# Mutating an antibody Fv against an ANTAR domain-containing response regulator

The target is an ANTAR domain-containing response regulator from an unclassified Acutalibacter.

Target sequence: MMVLEEQVYHMLVISGQDKFNRALLGVLPGVFRAHTCFAKSISQGRGLLADRAFDFVLVNSPLPDGAGLGFAVDISGSRERVVVLMVRAELWGEAYARTAIHGVFTLGKPLSRPGMDQALRWMVSAREKLRQVEKRTLSLEEKMAEIRLVNRAKWILIESCGMDEPQAHRHLEKLAMNHGVTKGQAAQKILEGEFV

Starting Fv, numbered sequentially along each chain: VH: EVQLVESGGGLVQPGGSLRLSCAASGFTVGDYTIHWVRQAPGKGLEWVAEFLDSAGITYYADSVKGRFTISADTSKNTAYLQMNSLRAEDTAVYYCARQQIFDVGGELVPVIAYWGQGTLVTVSS VL: DIQMTQSPSSLSASVGDRVTITCRASQSIDDDLAWYQQKPGKAPKLLIYSASTLQSGVPSRFSGSRSGTDFTLTISSLQPEDFATYYCQQHDSLPLTFGQGTKVEIK

The predicted pose of the binder on its target:
Amino acid sequence: MMVLEEQVYHMLVISGQDKFNRALLGVLPGVFRAHTCFAKSISQGRGLLADRAFDFVLVNSPLPDGAGLGFAVDISGSRERVVVLMVRAELWGEAYARTAIHGVFTLGKPLSRPGMDQALRWMVSAREKLRQVEKRTLSLEEKMAEIRLVNRAKWILIESCGMDEPQAHRHLEKLAMNHGVTKGQAAQKILEGEFV
Amino acid sequence: EVQLVESGGGLVQPGGSLRLSCAASGFTVGDYTIHWVRQAPGKGLEWVAEFLDSAGITYYADSVKGRFTISADTSKNTAYLQMNSLRAEDTAVYYCARQQIFDVGGELVPVIAYWGQGTLVTVSS
Amino acid sequence: DIQMTQSPSSLSASVGDRVTITCRASQSIDDDLAWYQQKPGKAPKLLIYSASTLQSGVPSRFSGSRSGTDFTLTISSLQPEDFATYYCQQHDSLPLTFGQGTKVEIK
């Protein structure tokens, strides 16, 4: 498995079957083993998800308290996690049809070693794609916040200091350049009543 | 070749402590589940505990829970069983053993497959 | 906990005999049963796992079968080296549990 040594992945396995859990631990790469938690029921899994963040949630259907399909859909809404639903191979088609549009991955049982290795690689890629989307969203929000801040500062310079818009813009740019700060930071100082 | 060699057994007073070692060769101890199984003199086999070091996951039999602790030192490729608050009924030959994951009909099955030769622990006043 | 009950506790047989040892689980364990051979003063040796799968290097005279929760180890033609105590062990659920053992003695 390609080494993503800087990235630690936390996995929650929701499974009531000791044999499955012991076999899974025996075949997981070491980087996953150190950060894998187990829940024996849907209810216990919900409790852990409320307390901690997990990059991956594997739901080994069925559980003592339900089949797990609806649960997998419920928790797949978070952009911070990849959800995998594991079902008997003969049930796979129905499970896929009901869950795939919600972003739930489906894997048929019994568990093969090559199949698990491939699934883990795809799960890592999916998780990293989600991380990239989240980073882009935050960057856009930061840029929009800066634009609003700059526009408010320009308004103050126009209204209170008698500048026109080009003068206010240039003044703000000069303040940022002269003080070695961003335009947002310069705008903040203007809003706080500080002038060059 | 997979080999496990236990050591550290001996005579100890009730309430005392003892640490058993399981030196592994032919595999990396942190990558496989290690089991401890004991056999009282003239009696059958009793599972004691299992440990997967790379996962930090342990399970103990109720008879030893709270008194025994498994650990490993990967630099020495050795697993340990720390036994505290020892009782007369803990007298046994202690085996360490390695689990193997077998593929049976496309299903992965965990089985205790390789055993050490054992070390005797005697708890007596 | 899953109890494993072996029978008989001991038996005597001659070289060449067919030997059958049984093990009953207190609940369903699917095919998750292993058989071990232990000679005096030695560690157990894995013979069979998943009820009927023979471990590598184990002679074909050893076989295992299952009927519900009843499991059987068969030695088709007993050899002198087969004098030992045999244990069943369920590998389905924690805690892992063993049968009490069956001692096979040669007449």
């Amino acid at each position: 498995m390609m080494v993503l040594e800087e990235q630690v992945y936390h996995m929650l396995v929701i499974s009531g079957q000791d044999k499955f859990n012991r076999a899974l631990l025996g075949v997981l790469p070491g980087v996953f083993r150190a950060h894998t938690c187990f829940a024996k029921s849907i209810s216990q899994g919900r409790g852990l998800l409320a307390d901690r963040a997990f990059d991956f949630v594997l739901v080994n259907s069925p559980l003592p308290d339900g089949a797990g399909l609806g649960f997998a859909v419920d928790i797949s809404g978070s952009r911070e996690r990849v959800v995998v639903l594991m079902v008997r191979a003969e049930l796979w088609g129905e499970a896929y049809a009901r869950t795939a549009i919600h972003g739930v991955f489906t894997l048929g049982k019994p568990l093969s070693r090559p199949g698990m290795d491939q699934a883990l690689r795809w799960m890592v890629s999916a998780r990293e794609k989600l991380r990239q989307v989240e980073k882009r969203t935050l960057s856009l929000e930061e840029k929009m916040a800066e634009i609003r801040l700059v526009n408010r500062a320009k308004w103050i310079l126009i209204e209170s200091c008698g500048m026109d818009e080009p003068q206010a813009h240039r003044h703000l740019e000069k303040l940022a350049m002269n003080h070695g700060v961003t335009k947002g930071q310069a705008a903040q100082k203007i809003l706080e009543g500080e002038f060059v | 070749e997979v080999q496990l060699v236990e050591s550290g057994g001996g005579l100890v007073q009730p309430g005392g402590s003892l640490r058993l070692s399981c030196a592994a060769s032919g595999f990396t101890v942190g990558d496989y589940t290690i089991h401890w199984v004991r056999q009282a003199p003239g009696k059958g086999l009793e599972w004691v505990a299992e440990f997967l070091d790379s996962a930090g996951i342990t399970y103990y039999a109720d008879s030893v829970k709270g008194r025994f602790t498994i650990s490993a030192d990967t630099s020495k490729n050795t697993a340990y069983l720390q036994m505290n608050s020892l009782r007369a009924e803990d007298t046994a030959v202690y085996y360490c053993a390695r689990q193997q994951i077998f593929d049976v009909g496309g299903e992965l099955v965990p089985v205790i497959a390789y055993w050490g030769q054992g070390t005797l622990v005697t708890v007596s006043s | 906990d899953i109890q494993m009950t072996q029978s008989p506790s001991s038996l005597s047989a001659s070289v060449g005999d067919r030997v059958t040892i049984t093990c009953r689980a207190s609940q369903s364990i699917d095919d998750d049963l292993a058989w071990y051979q232990q000679k005096p003063g030695k560690a157990p040796k894995l013979l069979i796992y998943s009820a009927s799968t023979l471990q590598s290097g184990v002679p074909s005279r050893f076989s295992g079968s299952r009927s519900g929760t009843d499991f059987t180890l068969t030695i088709s033609s007993l050899q002198p080296e087969d004098f030992a105590t045999y244990y069943c062990q369920q590998h389905d659920s924690l805690p892992l549990t063993f049968g009490q053992g069956t001692k096979v003695e040669i007449k």

All structures and effects on binding described here are computational predictions, not laboratory measurements.

## Heavy-chain G30S/L108I

In the starting Fv, the first working design, heavy-chain G30 grazes target R33, while heavy-chain L108 rests against target V27, S112 and R113. G30S/L108I is predicted to be strongly deleterious and is discarded. No reliable binding pose emerges. Lost glycine flexibility or the altered branching of isoleucine could be responsible.

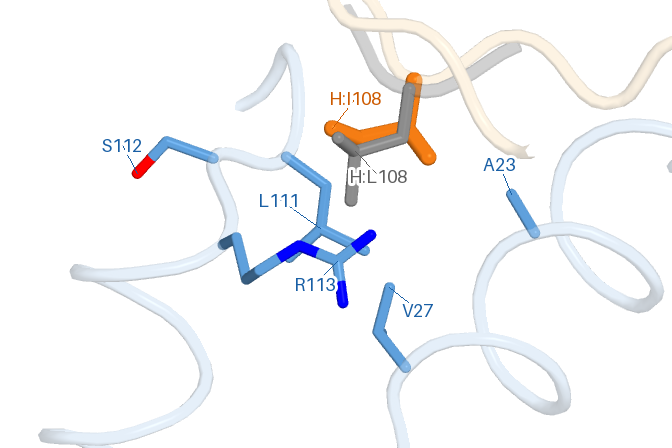
Heavy-chain L108I overlaid on the earlier pose near target V27, S112 and R113, with the old side chain gray, the new one orange and target residues blue. The close-ups each come from a single predicted structure, whose polar contacts are dashed; the discussion ignores those that don't recur across predictions.

## Light-chain D32N

Light-chain D32 lies against target K19 and forms a salt bridge with it. D32N is predicted to be severely damaging, leaving no dependable pose, so aspartate stays. Because asparagine is similar in size but neutral, the negative charge is probably what matters.

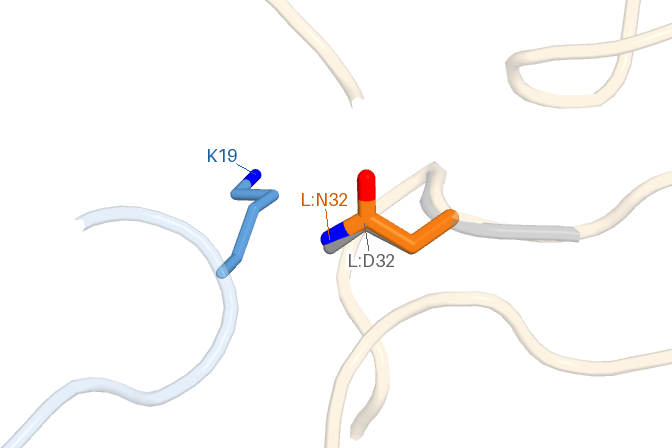
Light-chain D32N overlaid on the earlier pose beside target K19.

## Heavy-chain Q99E and light-chain L94R

Heavy-chain Q99 hydrogen-bonds to target R22. Light-chain L94 touches the same arginine and makes a backbone hydrogen bond to target D18. Together, Q99E/L94R is predicted to be beneficial, and this becomes the working design.

Light-chain R94 keeps those contacts and adds packing and a salt bridge with target D18, which plausibly outweigh repulsion from target R22. Heavy-chain E99 only brushes that arginine, and heavy-chain E50 loses its salt bridge to it.

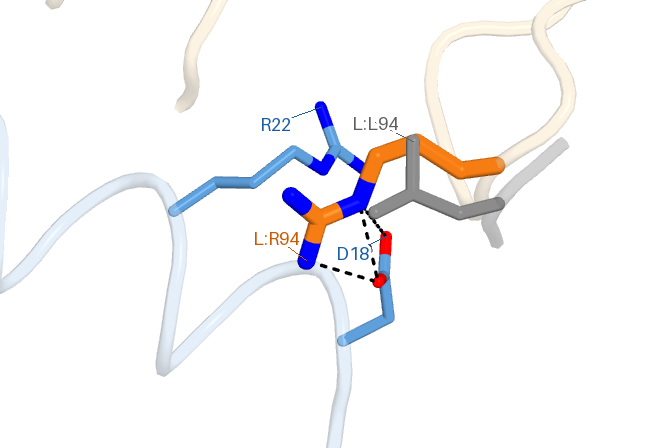
Light-chain L94R with target D18 and R22.

## Heavy-chain E50L/L52Y and light-chain D92Y/S93N

Heavy-chain E50 now scarcely reaches target R22, and heavy-chain L52 contacts target L25. Light-chain D92 bonds through its backbone to target R22, while light-chain S93 touches target D18. Mutating all four is predicted to be deleterious, and the design is dropped.

Heavy-chain Y52 adds a hydrogen bond to the target L25 backbone and leans on target R33, which loses its hydrogen bonds to heavy-chain D31 and S54. Light-chain Y92 makes little contact. The lost bonds may outweigh the gains, though no single mutation can be blamed.

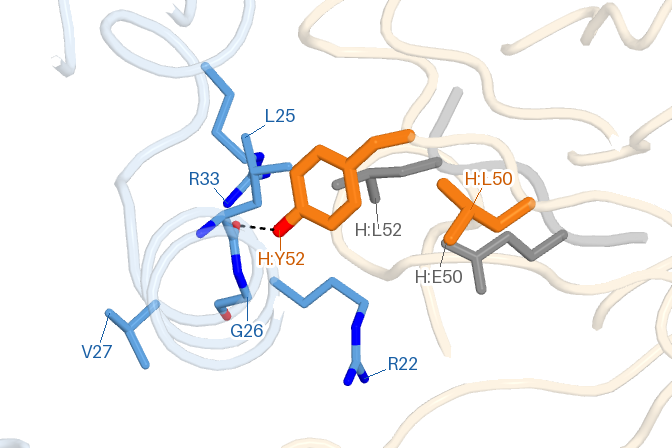
Heavy-chain E50L/L52Y near target R22, L25 and R33.

## Heavy-chain G30K/G105Q

Heavy-chain G30 and G105 make only glancing contact with target R33 and P110, respectively. G30K/G105Q is predicted to be highly damaging, with no credible pose, so both glycines remain. Their sparse contacts do not explain this, but either may permit a loop shape that other residues resist.

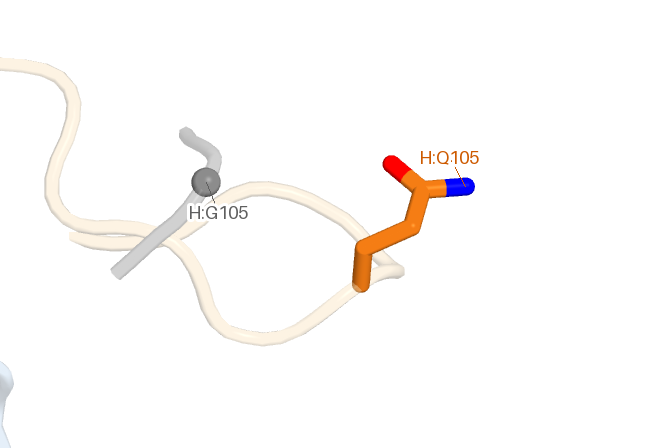
Heavy-chain G105Q overlaid on the earlier pose, with no target residue close enough to draw.

## Heavy-chain G106E and light-chain R94Q

Heavy-chain G106 shares a backbone hydrogen bond with target S112, and light-chain R94 pairs with target D18. The G106E/R94Q design is predicted to be damaging and is set aside. Both interactions disappear, although light-chain Q94 retains packing and a backbone bond to target D18. Either loss could contribute.

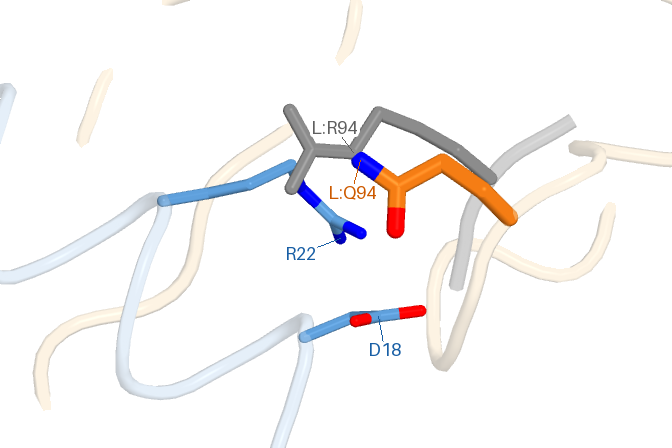
Light-chain R94Q with target D18 and R22.

## Heavy-chain I57A

Heavy-chain I57 sits against the hydrophobic target residues L25 and F38. Trimming it to alanine is predicted to be advantageous, and I57A joins the working design. Alanine only skims target L25, so the contacts do not explain the gain. Perhaps a smaller side chain lets the CDR-H2 loop settle more comfortably.

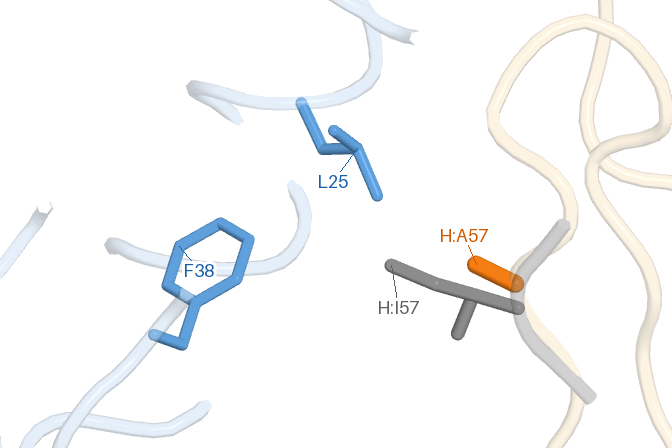
Heavy-chain I57A with target L25 and F38.

## Heavy-chain I101L/G106T/L108M and light-chain D92Y

Heavy-chain I101 contacts target A23, G26 and V27, and heavy-chain L108 contacts target V27, S112 and R113. Backbone hydrogen bonds link heavy-chain G106 to target S112, and light-chain D92 to target K19 and R22. The four mutations are predicted to be beneficial as a set, and all are carried forward.

Heavy-chain L101 trades target V27 for packing and a backbone bond with target R113, while heavy-chain M108 additionally reaches target M116. Heavy-chain T106 loses its backbone bond, and light-chain Y92 keeps only the one to target R22. Elsewhere, heavy-chain D31 and L52 meet target P29, and heavy-chain D53 gains a salt bridge to target R33. A better nonpolar fit against the target helices is a plausible reason, but the individual contributions are unresolved.

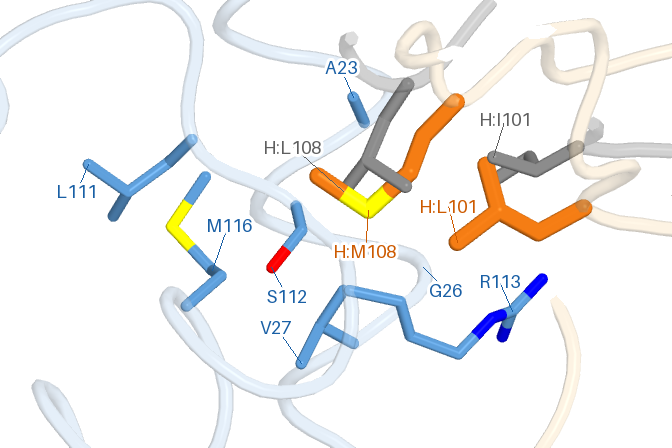
Heavy-chain I101L/L108M among target A23, G26, V27, R113 and M116.

## Light-chain R94L

Light-chain R94 forms its salt bridge with target D18 close to the positive target R22. Reverting to leucine is predicted to be deleterious, so arginine stays. Leucine preserves the packing and backbone bond but cannot pair charges. That bridge therefore seems valuable, even though heavy-chain E99 gains one to target R22 in its absence.

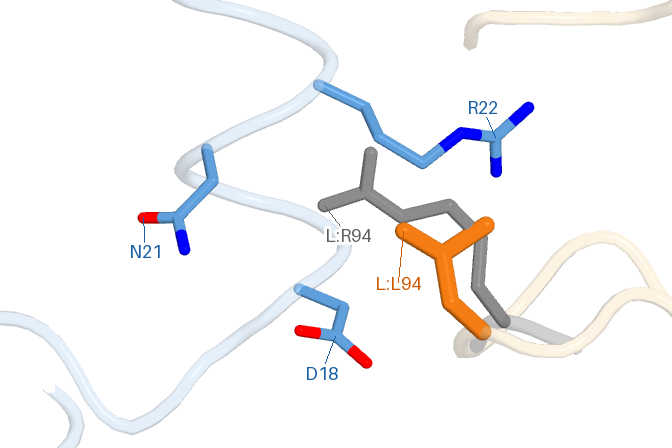
Light-chain R94L with target D18, N21 and R22.

## Heavy-chain A55S and light-chain R94D

Heavy-chain A55 hydrogen-bonds through its backbone to target T36, and light-chain R94 engages target D18. A55S/R94D is predicted to be strongly damaging and is rejected, with no reliable pose found. Placing aspartate beside target D18 probably causes repulsion, although the serine may also contribute.

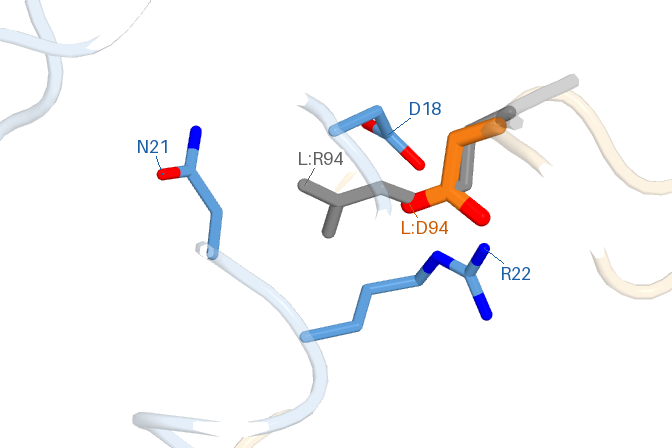
Light-chain R94D overlaid on the earlier pose near target D18, N21 and R22.

## Heavy-chain D103E

Heavy-chain D103 forms a salt bridge with target R113. Lengthening it to glutamate is predicted to be neutral, and the working design is unchanged. Glutamate lies against the arginine without the bridge, suggesting that this charge pair is replaceable.

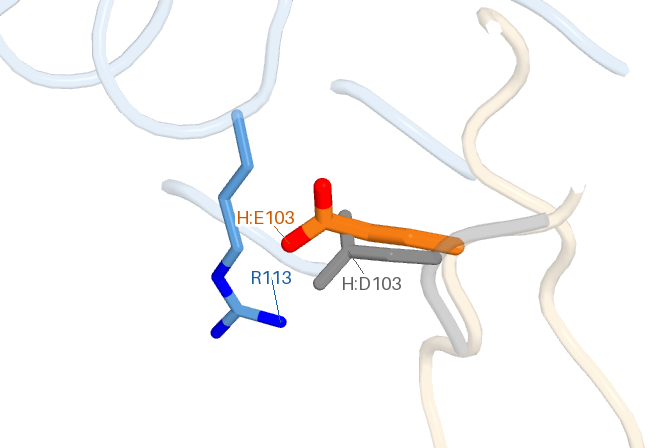
Heavy-chain D103E beside target R113.

## Heavy-chain L101V and light-chain R94L

Heavy-chain L101 touches target A23, G26 and R113, while light-chain R94 holds target D18. L101V/R94L is predicted to be highly deleterious and is not kept.

Valine packs against target G26 and V27, keeping only a backbone bond to target R113, and light-chain L94 lets go of target D18. The penalty exceeds that of R94L alone, suggesting that the shorter valine adds a cost.

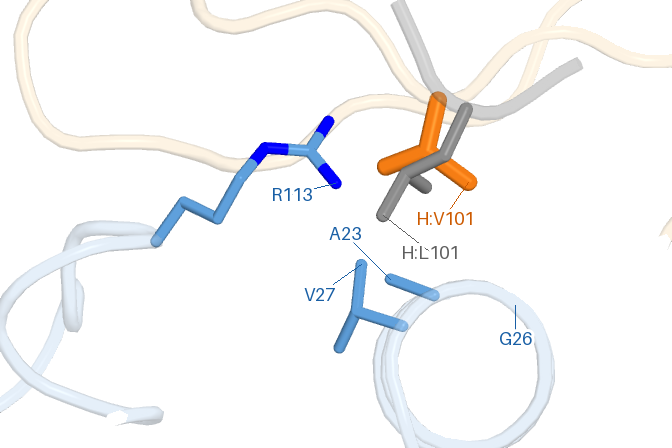
Heavy-chain L101V with target A23, G26, V27 and R113.

## Light-chain S93H

Light-chain S93 rests against target D18. S93H is predicted to be tolerated, with no clear gain, so serine remains. Histidine makes the same contact, implying that there is room for a larger side chain.

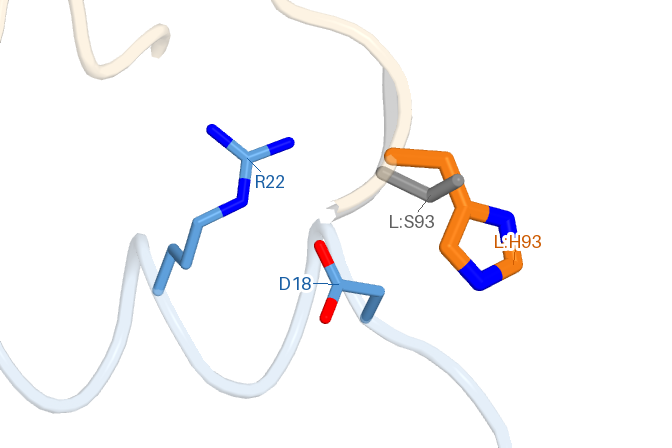
Light-chain S93H with target D18 and R22.

## Heavy-chain L52A and light-chain Y92F

Heavy-chain L52 spans target L25 and P29, and the light-chain Y92 backbone bonds to target R22. In combination, L52A/Y92F is predicted to be severely deleterious, and neither mutation is adopted.

Phenylalanine preserves the backbone bond. Alanine loses both packing contacts, and nearby heavy-chain hydrogen bonds rearrange around target R33. The missing leucine is thus the likelier cause, though it is not tested alone.

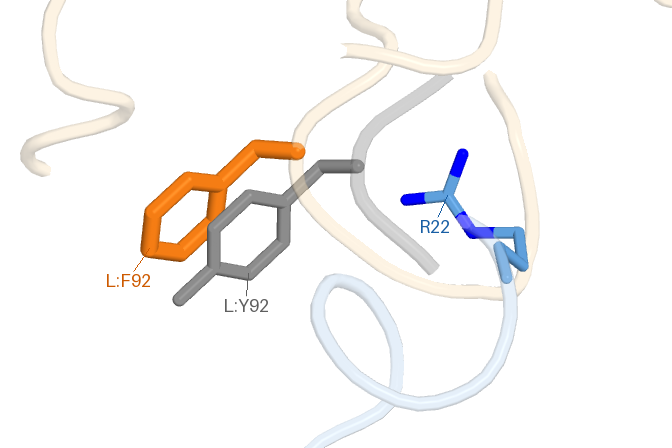
Light-chain Y92F beside target R22.

## Heavy-chain E99D

Heavy-chain E99 has no persistent target contact in the working design. Shortening it to aspartate is predicted to be very damaging, with no trustworthy pose, so glutamate is retained. Direct contacts offer no explanation. Side-chain length here may help support the CDR-H3 loop.

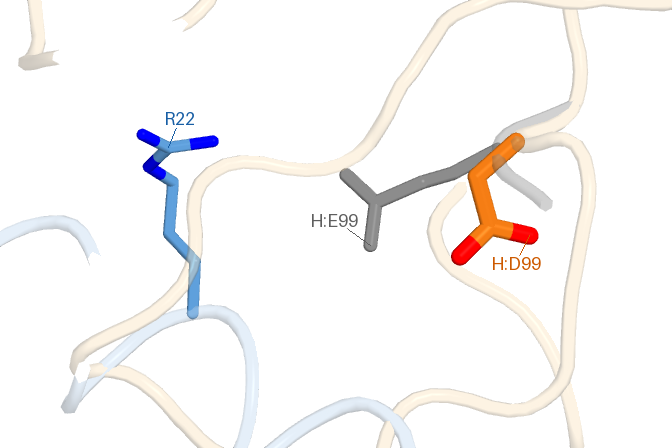
Heavy-chain E99D overlaid on the earlier pose near target R22.

## Heavy-chain A55S and light-chain Y92D

Heavy-chain A55 and light-chain Y92 make backbone bonds to target T36 and R22, respectively. A55S/Y92D is predicted to be strongly deleterious and is discarded, as the complex cannot be modelled with confidence. Earlier working designs accommodate light-chain D92, which casts suspicion on the serine, but the surrounding sequence has since changed.

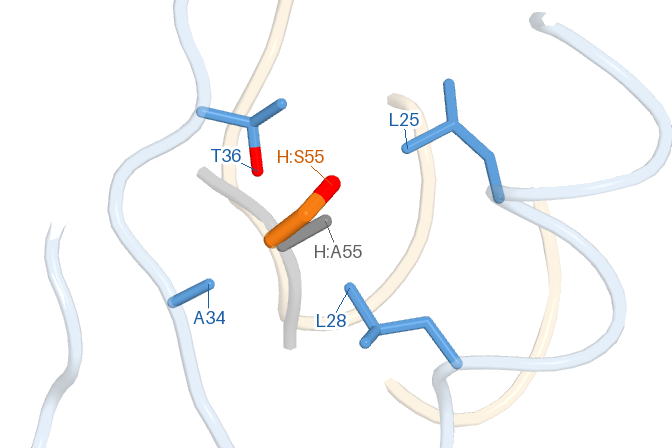
Heavy-chain A55S overlaid on the earlier pose near target L25, L28, A34 and T36.

## Heavy-chain S54F

Heavy-chain S54 shares a backbone hydrogen bond with A34 in a target strand. Phenylalanine here is predicted to be highly damaging, so serine stays.

The ring contacts target L28, P29, F32 and R33, but heavy-chain L52 loses target P29, heavy-chain D53 loses its salt bridge, and heavy-chain A55 loses a bond to target T36. The added bulk apparently displaces the loop.

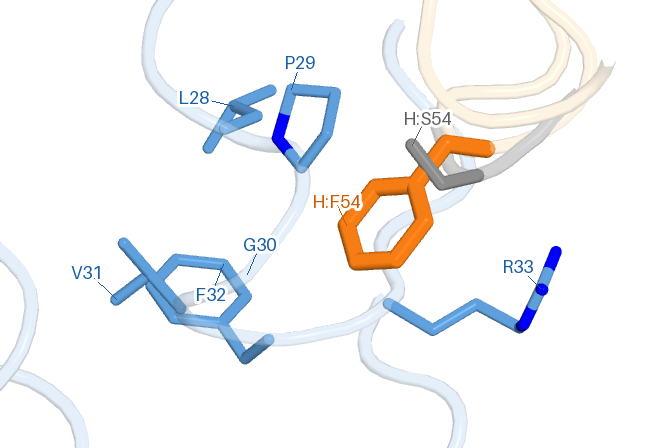
Heavy-chain S54F among target L28, P29, F32 and R33.

## The final design

The best design carries heavy-chain I57A/Q99E/I101L/G106T/L108M and light-chain D92Y/L94R. Together these mutations are predicted to be strongly advantageous over the starting Fv, and the interface is modelled with confidence.

Final sequence: VH: EVQLVESGGGLVQPGGSLRLSCAASGFTVGDYTIHWVRQAPGKGLEWVAEFLDSAGATYYADSVKGRFTISADTSKNTAYLQMNSLRAEDTAVYYCAREQLFDVGTEMVPVIAYWGQGTLVTVSS VL: DIQMTQSPSSLSASVGDRVTITCRASQSIDDDLAWYQQKPGKAPKLLIYSASTLQSGVPSRFSGSRSGTDFTLTISSLQPEDFATYYCQQHYSRPLTFGQGTKVEIK

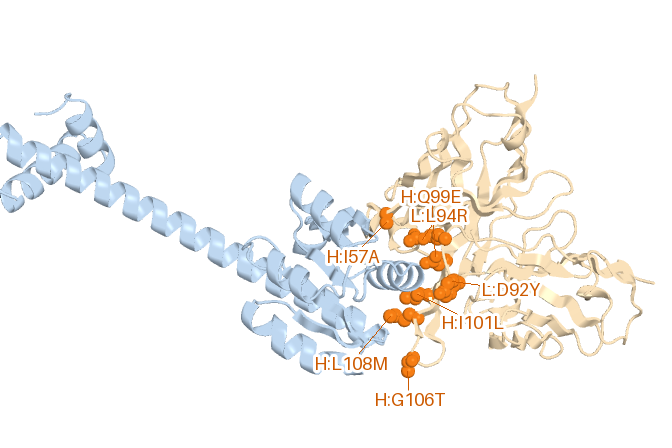
The final complex, with the target pale blue, the binder pale orange and side chains that differ from the start as orange spheres.

## What this target wants from a binder

At target D18 and K19, the predictions favor complementary charges: arginine at light-chain 94 and aspartate at light-chain 32. Target R22 is held by backbone bonds from light-chain 91 and 92.

Across target A23, G26, V27, R113 and M116, they favor nonpolar side chains with reach, namely heavy-chain L101 and M108, although these are supported only as part of a group. Heavy-chain 99 prefers glutamate to aspartate.

Along the target strand from R33 to T36, they favor backbone hydrogen bonding by a loop with small residues at heavy-chain 54, 57 and probably 55. Heavy-chain L52 covers target L25 and P29, and heavy-chain D53 pairs with target R33.

Heavy-chain 103 and light-chain 93 allow some variation. The predictions argue against removing either light-chain charge, adding bulk at heavy-chain 54 and, less certainly, shrinking heavy-chain 52 or 101 or replacing the glycines at heavy-chain 30 and 105.